# Varying a nanobody against a RelE/ParE family toxin

The target is a type II toxin-antitoxin system RelE/ParE family toxin from Alphaproteobacteria: MKRTVRLTQTARRDLLRLEDFLAEKSPEAANRAMNALSGALLSLGEHAERGRPAQEPGLRQINVPFGNSGYVIRYRIGPSAVVVTRVKHARER

The starting binder is a 121-residue nanobody: EVQLVESGGGLVKPGGSLRLSCAASGFLFEDYNMAWFRQAPGKEREFVSAIYTDGSTKYVDSVKGRFTISRDNAKNSLYLQMNSLRAEDTAVYYCAAAFFTVPDPGNVVYWGQGTLVTVSS

Computed backbone of the complex, before any changes:
């Protein structure tokens, strides 16, 4: 089942914060990280149930490996949409 | 099915104007940063302008003051008003949707098919 991918205000702010952090890296490394995150976010439209339960009830998460670390996308599955609630660096709390 | 369909391209003399439109369907338009890219023959696709979900805009230096990007979330539409056109503006113009704000083609998640703009005397 295909679902649209929506972002909460907090998730949008998370992406902007990650983008600002990446802007201080080499342009090539920043582009690869953003490409990986864009692909992962888009994939939730078809494959959201692959994520595992997050600590918050009703939420799931996936890991996006990148370099020595990576990112975590936290989301919930609705009837017609996947709602992304957080996007953070894997070592963030 | 996601679609981005551009229109409004054509042949125009230097100094003229065109207004491009992009009709979006199949996704929640208001949730995406939207942009225009262009590709001249033999060149790589390059960023032209973006309008973000908060309404803020960005332009490549060569079009500042001449092009104006806008969006109408109620109509799921993106626009580019192009004034004072020059021969170097000749290109296929592509509508694009992305999650990030950095103007890089690799961040684009949905592309349109393009509309040709030719600026010639």
């Amino acid at each position: 089942m295909k679902r649209t991918v929506r972002l909460t205000q907090t998730a949008r702010r998370d992406l902007l914060r990650l983008e600002d952090f990446l802007a201080e890296k080499s342009p090539e490394a920043a582009n690869r990280a953003m490409n990986a995150l864009s692909g992962a976010l888009l994939s939730l439209g078809e494959h959201a149930e692959r994520g595992r339960p997050a600590q918050e009830p009703g939420l799931r998460q996936i890991n996006v490996p990148f370099g020595n670390s990576g990112y975590v996308i936290r989301y919930r599955i609705g009837p017609s949409a996947v709602v992304v609630t957080r996007v953070k660096h894997a070592r963030e709390r | 099915e996601v679609q981005l369909v551009e229109s409004g391209g054509g042949l125009v003399k230097p100094g003229g104007s065109l207004r491009l439109s992009c009709a979006a369907s199949g996704f929640l338009f208001e949730d995406y940063n939207m942009a225009w890219f262009r590709q001249a023959p033999g060149k790589e696709r390059e960023f032209v302008s973006a309008i973000y979900t908060d309404g803020s805009t960005k332009y490549v230096d060569s079009v500042k003051g001449r092009f104006t990007i806008s969006r109408d979330n109620a109509k799921n539409s993106l626009y580019l008003q192009m004034n004072s056109l020059r021969a170097e503006d000749t290109a296929v113009y592509y509508c694009a949707a992305a999650f990030f704000t950095v103007p890089d083609p690799g961040n684009v998640v949905y592309w349109g098919q393009g509309t040709l703009v030719t600026v010639s005397s």

The target site combines a strand, Thr4 to Leu7, with a helical surface where Leu15, Met34, Leu37, Leu41 and Leu42 sit alongside charged Arg12 and Glu19. Numbering is sequential along each chain, not an antibody scheme.

All structures and binding effects here are computed and would need experimental confirmation. Each trial mutates the incumbent, the best nanobody so far.

## Asp31 to Ser, Phe100 to His

Q: Asp31 in CDR1 forms salt bridges with target Arg6 and Arg12. Phe100 in CDR3 rests against target Leu15, Glu19, Met34 and Leu37. Does the Ser31/His100 variant outperform the starting design?

A: No, it is predicted to underperform badly, with no reliable pose. Lost charge pairing or a more polar ring could be responsible.

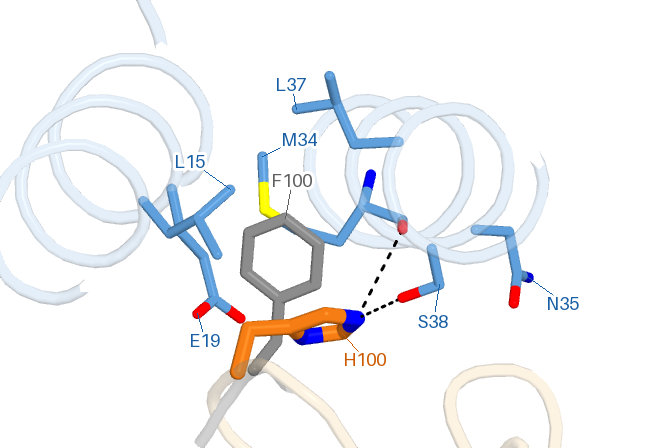
Phe100 to His near target Leu15, Glu19, Met34 and Leu37, with the old side chain gray, the new orange and target residues blue. Each close-up shows one of several predicted models, with close polar atoms joined by dashes; the text goes by what most predictions agree on, which may be fewer bonds.

## Thr101 to Ser

Q: Thr101 in CDR3 touches target Glu19 and hydrogen-bonds to it through backbone and side chain. Does serine enhance affinity?

A: No, predicted affinity is comparable. Serine loses the packing but keeps both bonds, probably because it retains a hydroxyl. Threonine stays.

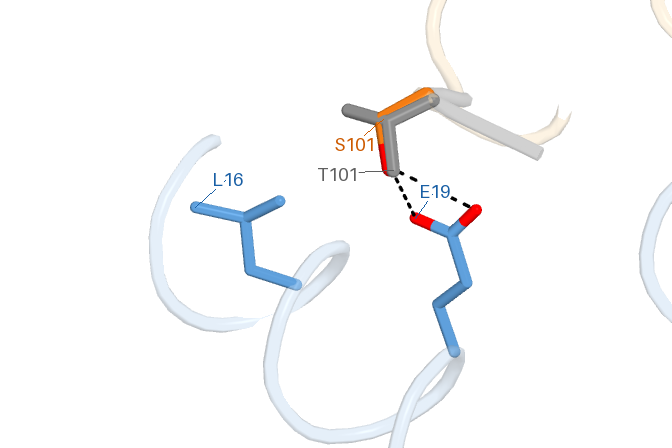
Thr101 to Ser beside target Leu16 and Glu19.

## Leu28 to Thr, Thr53 to Ser

Q: Leu28 in CDR1 leans on target Arg6, and Thr53 in CDR2 grazes target Arg12. How do Thr28 and Ser53 affect the bound state?

A: The modelled bound state is stabilised, and both mutations carry forward. The smaller residues make the same contacts, leaving the gain unexplained.

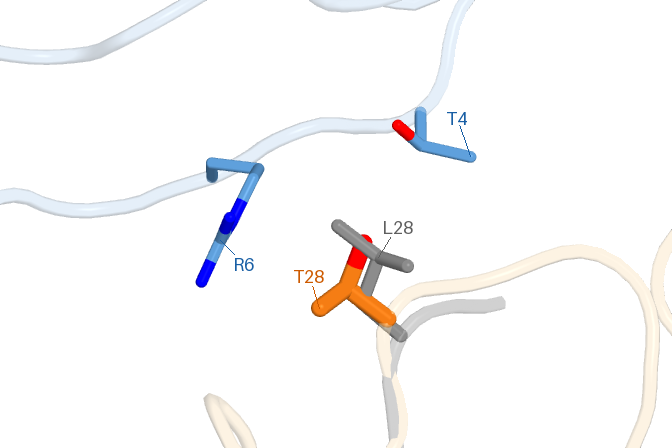
Leu28 to Thr beside target Thr4 and Arg6.

## Phe99 to Leu, Asn107 to Asp

Q: In CDR3, Phe99 contacts target Val5, Leu7, Ser38 and Leu41, while Asn107 hydrogen-bonds to target Asn35. Does Leu99/Asp107 outperform the incumbent?

A: No, predicted binding is far worse, and no clear pose emerges. Reduced hydrophobic bulk and added negative charge are both suspects.

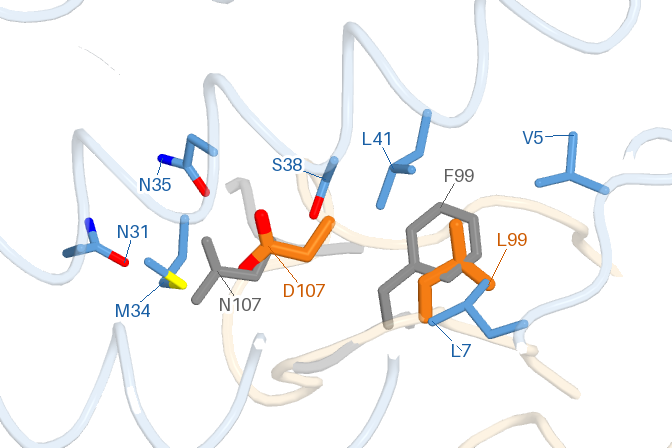
Phe99 to Leu and Asn107 to Asp with target Val5, Leu7, Asn35 and Leu41.

## Val109 to Trp

Q: Val109 in CDR3 sits against target Ser38. Does tryptophan enhance affinity?

A: No, computed affinity is greatly diminished, and the nanobody's placement is uncertain. The large indole probably lacks room against the helix.

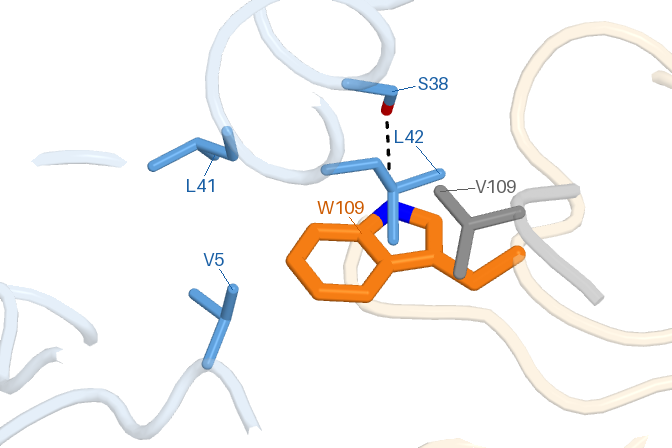
Val109 to Trp near target Ser38, Leu41 and Leu42.

## Asn107 to Glu

Q: Asn107 hydrogen-bonds to target Asn35 through backbone and side chain. What does glutamate do to the bound state?

A: It is predicted to be strongly destabilised. Glu107 keeps the bond from its own backbone and touches target Met34, but loses the side-chain bond and approaches target Glu19, which likely repels it.

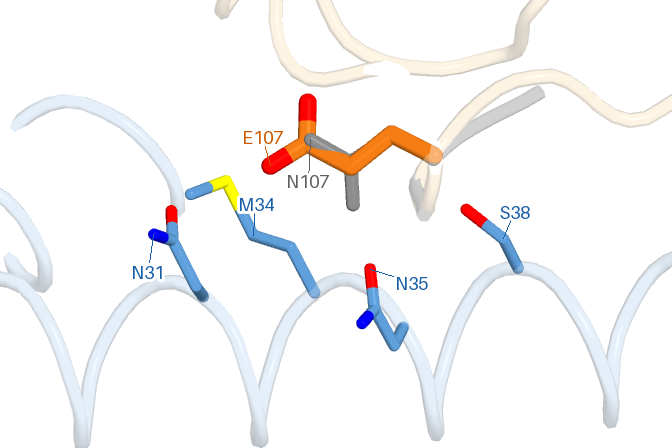
Asn107 to Glu beside target Met34 and Asn35.

## Phe100 to Leu, Asn107 to Asp

Q: Phe100 covers the patch around target Leu15 and Leu37, and Asn107 bonds to target Asn35. Does Leu100/Asp107 outperform the incumbent?

A: No, it is expected to underperform severely, with no dependable pose. Leucine may underfill the patch, and aspartate may share glutamate's charge problem.

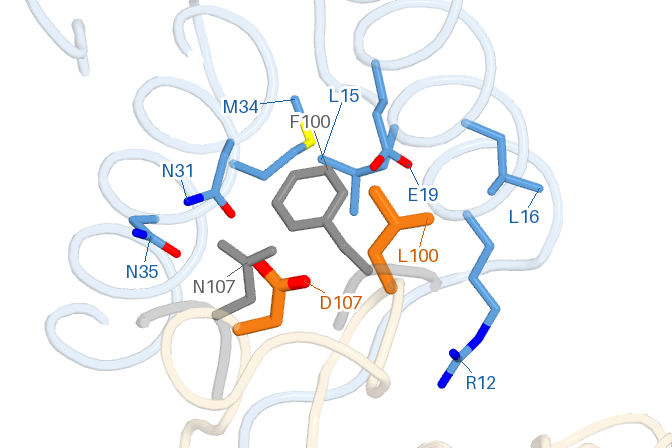
Phe100 to Leu and Asn107 to Asp with target Leu15, Glu19, Met34 and Asn35.

## Phe99 to Val

Q: Phe99 spans the target's strand (Val5, Leu7) and helix (Ser38, Leu41). Does valine enhance affinity?

A: No, predicted affinity falls sharply, and the pose is unresolved. Valine is hydrophobic but probably too short to bridge these surfaces.

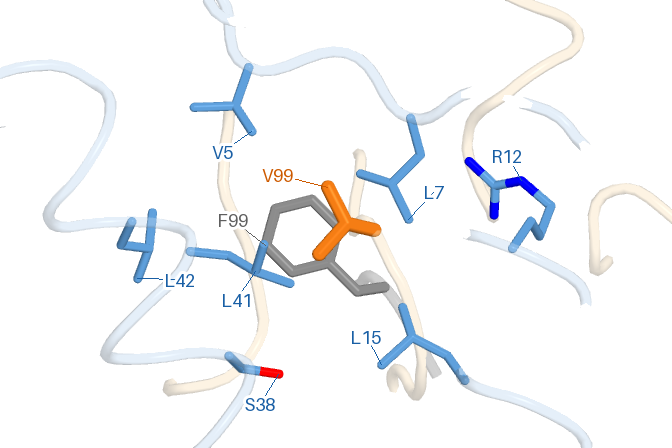
Phe99 to Val among target Val5, Leu7, Ser38 and Leu41.

## Phe27 to Lys, Val102 to Tyr

Q: Phe27 in CDR1 brushes target Thr4. Val102 in CDR3 contacts target Met34 and Glu19, bonding to the latter through its backbone. How do Lys27 and Tyr102 affect the bound state?

A: The computed complex is heavily destabilised and has no trustworthy pose. Tyrosine may crowd the helices, or lysine may disturb CDR1.

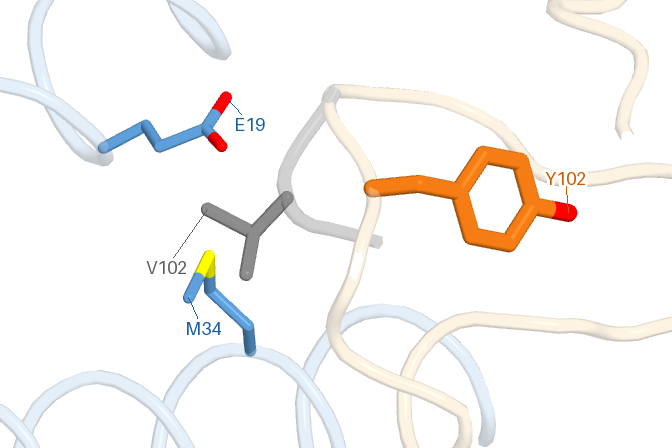
Val102 to Tyr, laid onto the incumbent's pose, near target Glu19 and Met34.

## Thr101 to Ser, alongside Thr28 and Ser53

Q: Thr101 still hydrogen-bonds to target Glu19 through backbone and side chain. Does the serine variant outperform this incumbent?

A: No, it is predicted to underperform by a wide margin, without a reliable pose. The contacts do not explain why a previously neutral swap now costs so much.

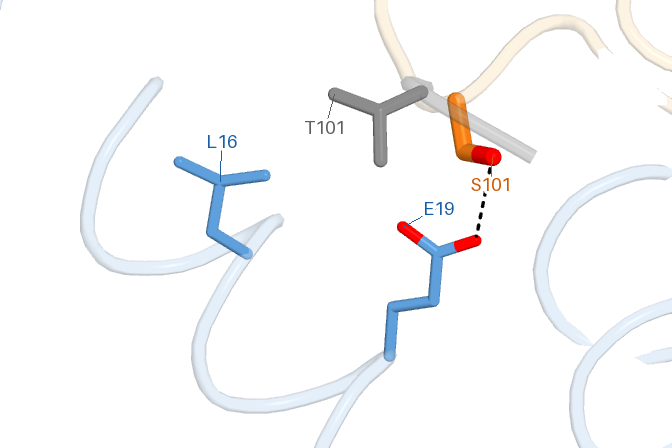
Thr101 to Ser with target Leu16 and Glu19.

## Thr101 to Arg, Asn107 to Val

Q: These side chains hydrogen-bond to target Glu19 and Asn35, respectively. Does Arg101/Val107 show enhanced affinity?

A: Yes, predicted affinity is enhanced, and both mutations join the incumbent. Arg101 lies against target Leu16 and keeps the backbone bond to Glu19, while Val107 meets target Met34. Binder Phe99 trades target Val5 for Leu42, and binder Tyr32 loses its bond to Val5. The added nonpolar contact plausibly outweighs the lost hydrogen bonds.

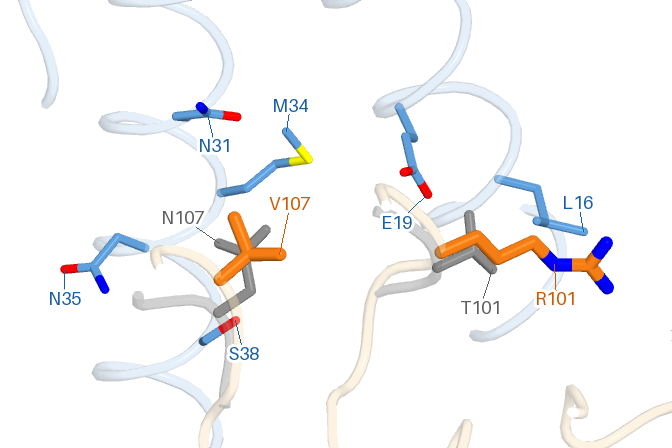
Thr101 to Arg and Asn107 to Val with target Leu16, Glu19, Met34 and Asn35.

## Phe100 to Leu

Q: Phe100 nestles among target Leu15, Glu19, Met34 and Leu37. How does leucine alone affect the bound state?

A: The modelled bound state is greatly destabilised. Leu100 touches target Leu15, Met34 and Ser38 but misses Glu19 and Leu37. Other contacts shift, and binder Glu30 loses its salt bridge to target Arg6. The patch seems to need a broad ring.

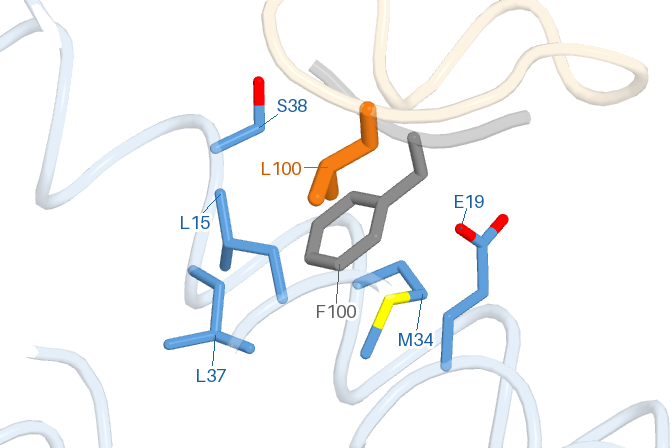
Phe100 to Leu among target Leu15, Glu19, Met34 and Leu37.

## Asp31 to Glu, Tyr110 to Ser

Q: Asp31 pairs with target Arg6 and Arg12, while Tyr110 in CDR3 covers target Leu42. Does Glu31/Ser110 outperform the incumbent?

A: No, it is predicted to underperform. Glu31 keeps both salt bridges, but target Leu42 loses contact with binder positions 99 and 110, and target Arg6 with binder Thr28 and Glu30. Either loss could matter.

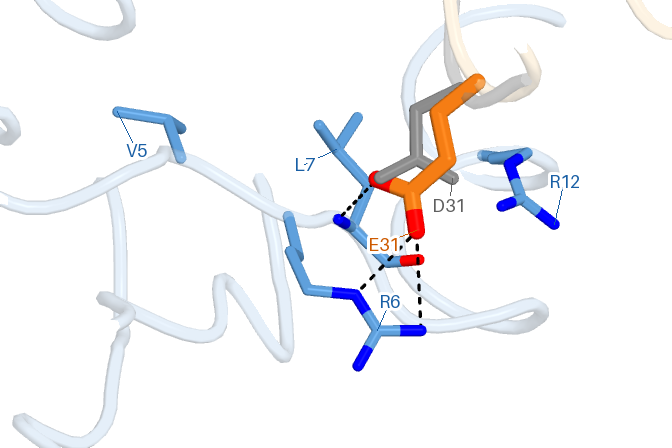
Asp31 to Glu near target Arg6 and Arg12.

## Thr28 to Ala

Q: Thr28 rests on target Arg6. Does alanine enhance affinity?

A: Yes, computed affinity is enhanced, and Ala28 is kept. It still touches Arg6, and binder Asp31 gains a hydrogen bond to the backbone of target Leu7. A smaller residue may let CDR1 settle better against the strand.

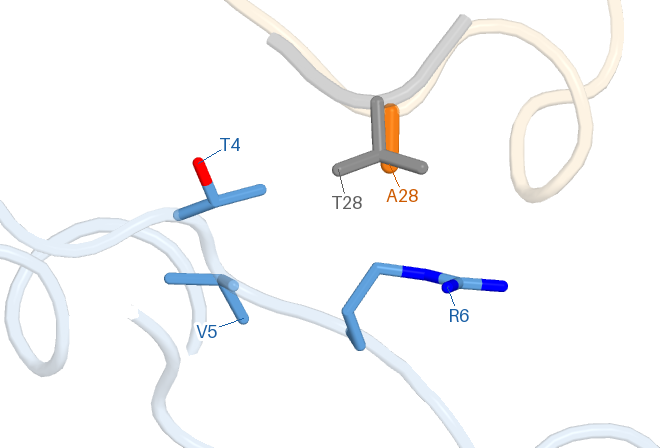
Thr28 to Ala beside target Thr4, Val5 and Arg6.

## Arg101 to Ala

Q: Arg101 lies on target Leu16, its backbone bonded to target Glu19. What does alanine do to the bound state?

A: It is predicted to be destabilised. The backbone bond survives, but the Leu16 contact disappears, as does binder Ala28's contact with target Arg6. Arginine's long side chain probably supplies useful packing.

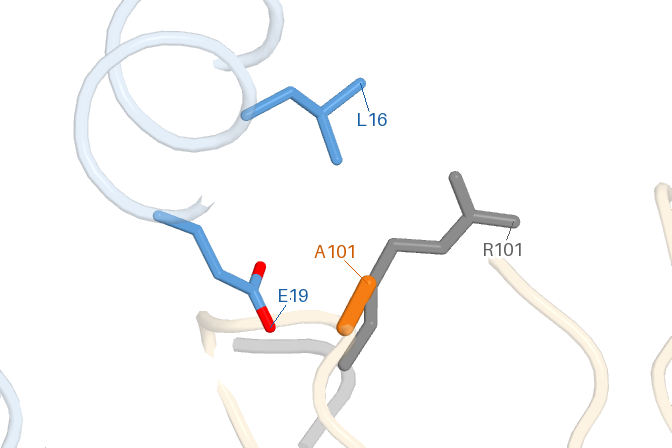
Arg101 to Ala beside target Leu16 and Glu19.

## Arg101 to Ala, Val107 to Asn

Q: Arg101 contacts target Leu16 and Glu19, and Val107 presses against target Asn31 and Met34. Does Ala101/Asn107 outperform the incumbent?

A: No, predicted binding is far worse. Ala101 keeps only the backbone bond, and Asn107 merely skims target Asn31, Met34 and Asn35. The drop exceeds that for Ala101 alone, suggesting that valine's packing matters.

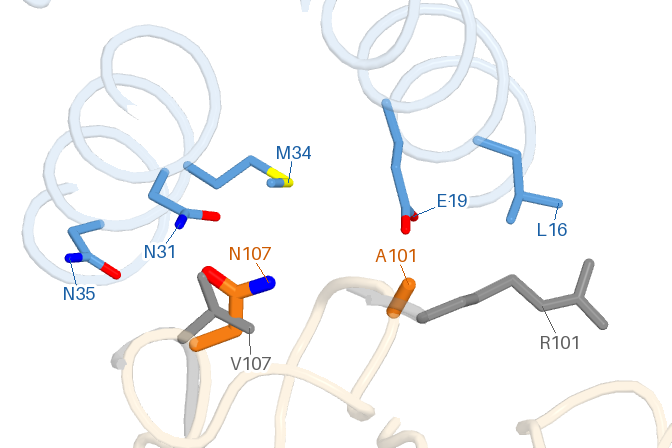
Arg101 to Ala and Val107 to Asn with target Leu16, Glu19, Asn31 and Met34.

## Asp104 to Ser

Q: Asp104 in CDR3 hydrogen-bonds to target Asn31. Does serine enhance affinity?

A: No, expected affinity is comparable, so aspartate stays. Ser104 hardly reaches Asn31, implying that the bond adds little, perhaps because water can replace it.

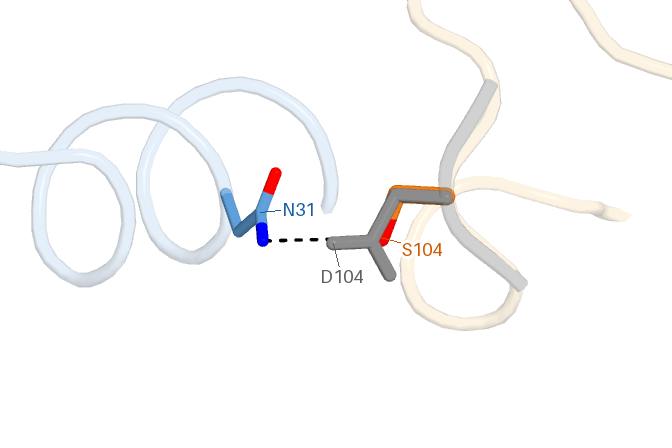
Asp104 to Ser beside target Asn31.

## Asp31 to Ser, Ser53 to Gly

Q: Binder Asp31 engages target Arg6, Arg12 and the Leu7 backbone, while Ser53 grazes Arg12. How do Ser31 and Gly53 affect the bound state?

A: Its computed stability is essentially unaltered, and the incumbent stands. Ser31 loses the salt bridges but touches target Arg6 and Leu7 and keeps the Leu7 bond, which may compensate. Gly53 makes no lasting contact, and binder Val107 leaves target Asn31.

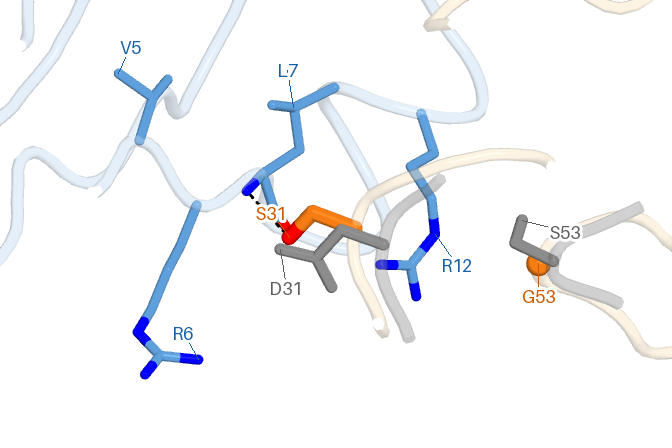
Asp31 to Ser and Ser53 to Gly near target Arg6, Leu7 and Arg12.

## Arg101 to Ala, Asp104 to Ser

Q: Arg101 meets target Leu16 and Glu19, and Asp104 bonds to target Asn31. Does Ala101/Ser104 outperform the incumbent?

A: No, it is predicted to underperform. Ala101 keeps its backbone bond but loses Leu16. Ser104 only brushes target Asn31, which also loses binder Val107. The single mutations point to Ala101 as the likely cause.

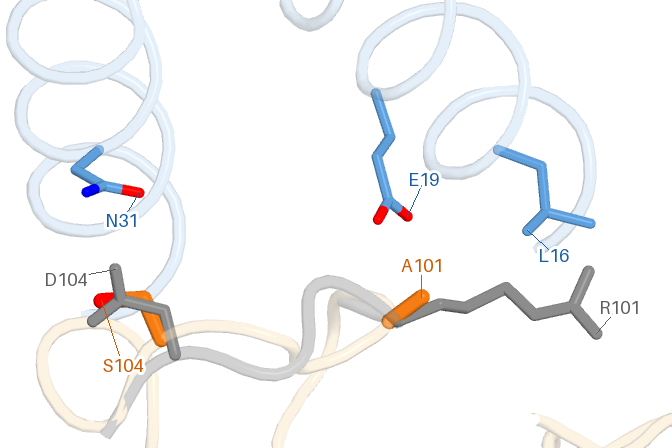
Arg101 to Ala and Asp104 to Ser with target Leu16, Glu19 and Asn31.

## What this target wants

The overall best design carries Leu28 to Ala, Thr53 to Ser, Thr101 to Arg and Asn107 to Val. It has a confidently modelled interface and is predicted to bind far better than the start.

Its sequence is: EVQLVESGGGLVKPGGSLRLSCAASGFAFEDYNMAWFRQAPGKEREFVSAIYSDGSTKYVDSVKGRFTISRDNAKNSLYLQMNSLRAEDTAVYYCAAAFFRVPDPGVVVYWGQGTLVTVSS

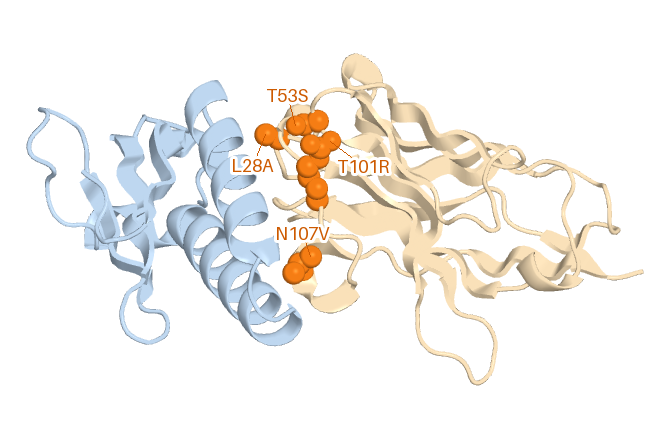
The final complex, with the target pale blue, the binder pale orange and side chains that differ from the start as orange spheres.

The predictions favor a hydrophobic CDR3 built around Phe99, between the target's strand and helix, and Phe100, on the helical patch. They favor a long side chain at 101 reaching target Leu16, and compact, nonpolar valine at 107 against target Met34. The best design also keeps backbone bonds from 101 and 102 to target Glu19, and Tyr110 over target Leu42, though neither feature is tested alone.

In CDR1, they favor a small residue at 28 and, probably, one at 31 that can hydrogen-bond to the target's strand. The charges at 31 and 104 appear negotiable.

They disfavor shrinking either CDR3 phenylalanine, placing an acid at 107, trimming 101 to alanine or putting bulky tryptophan at 109.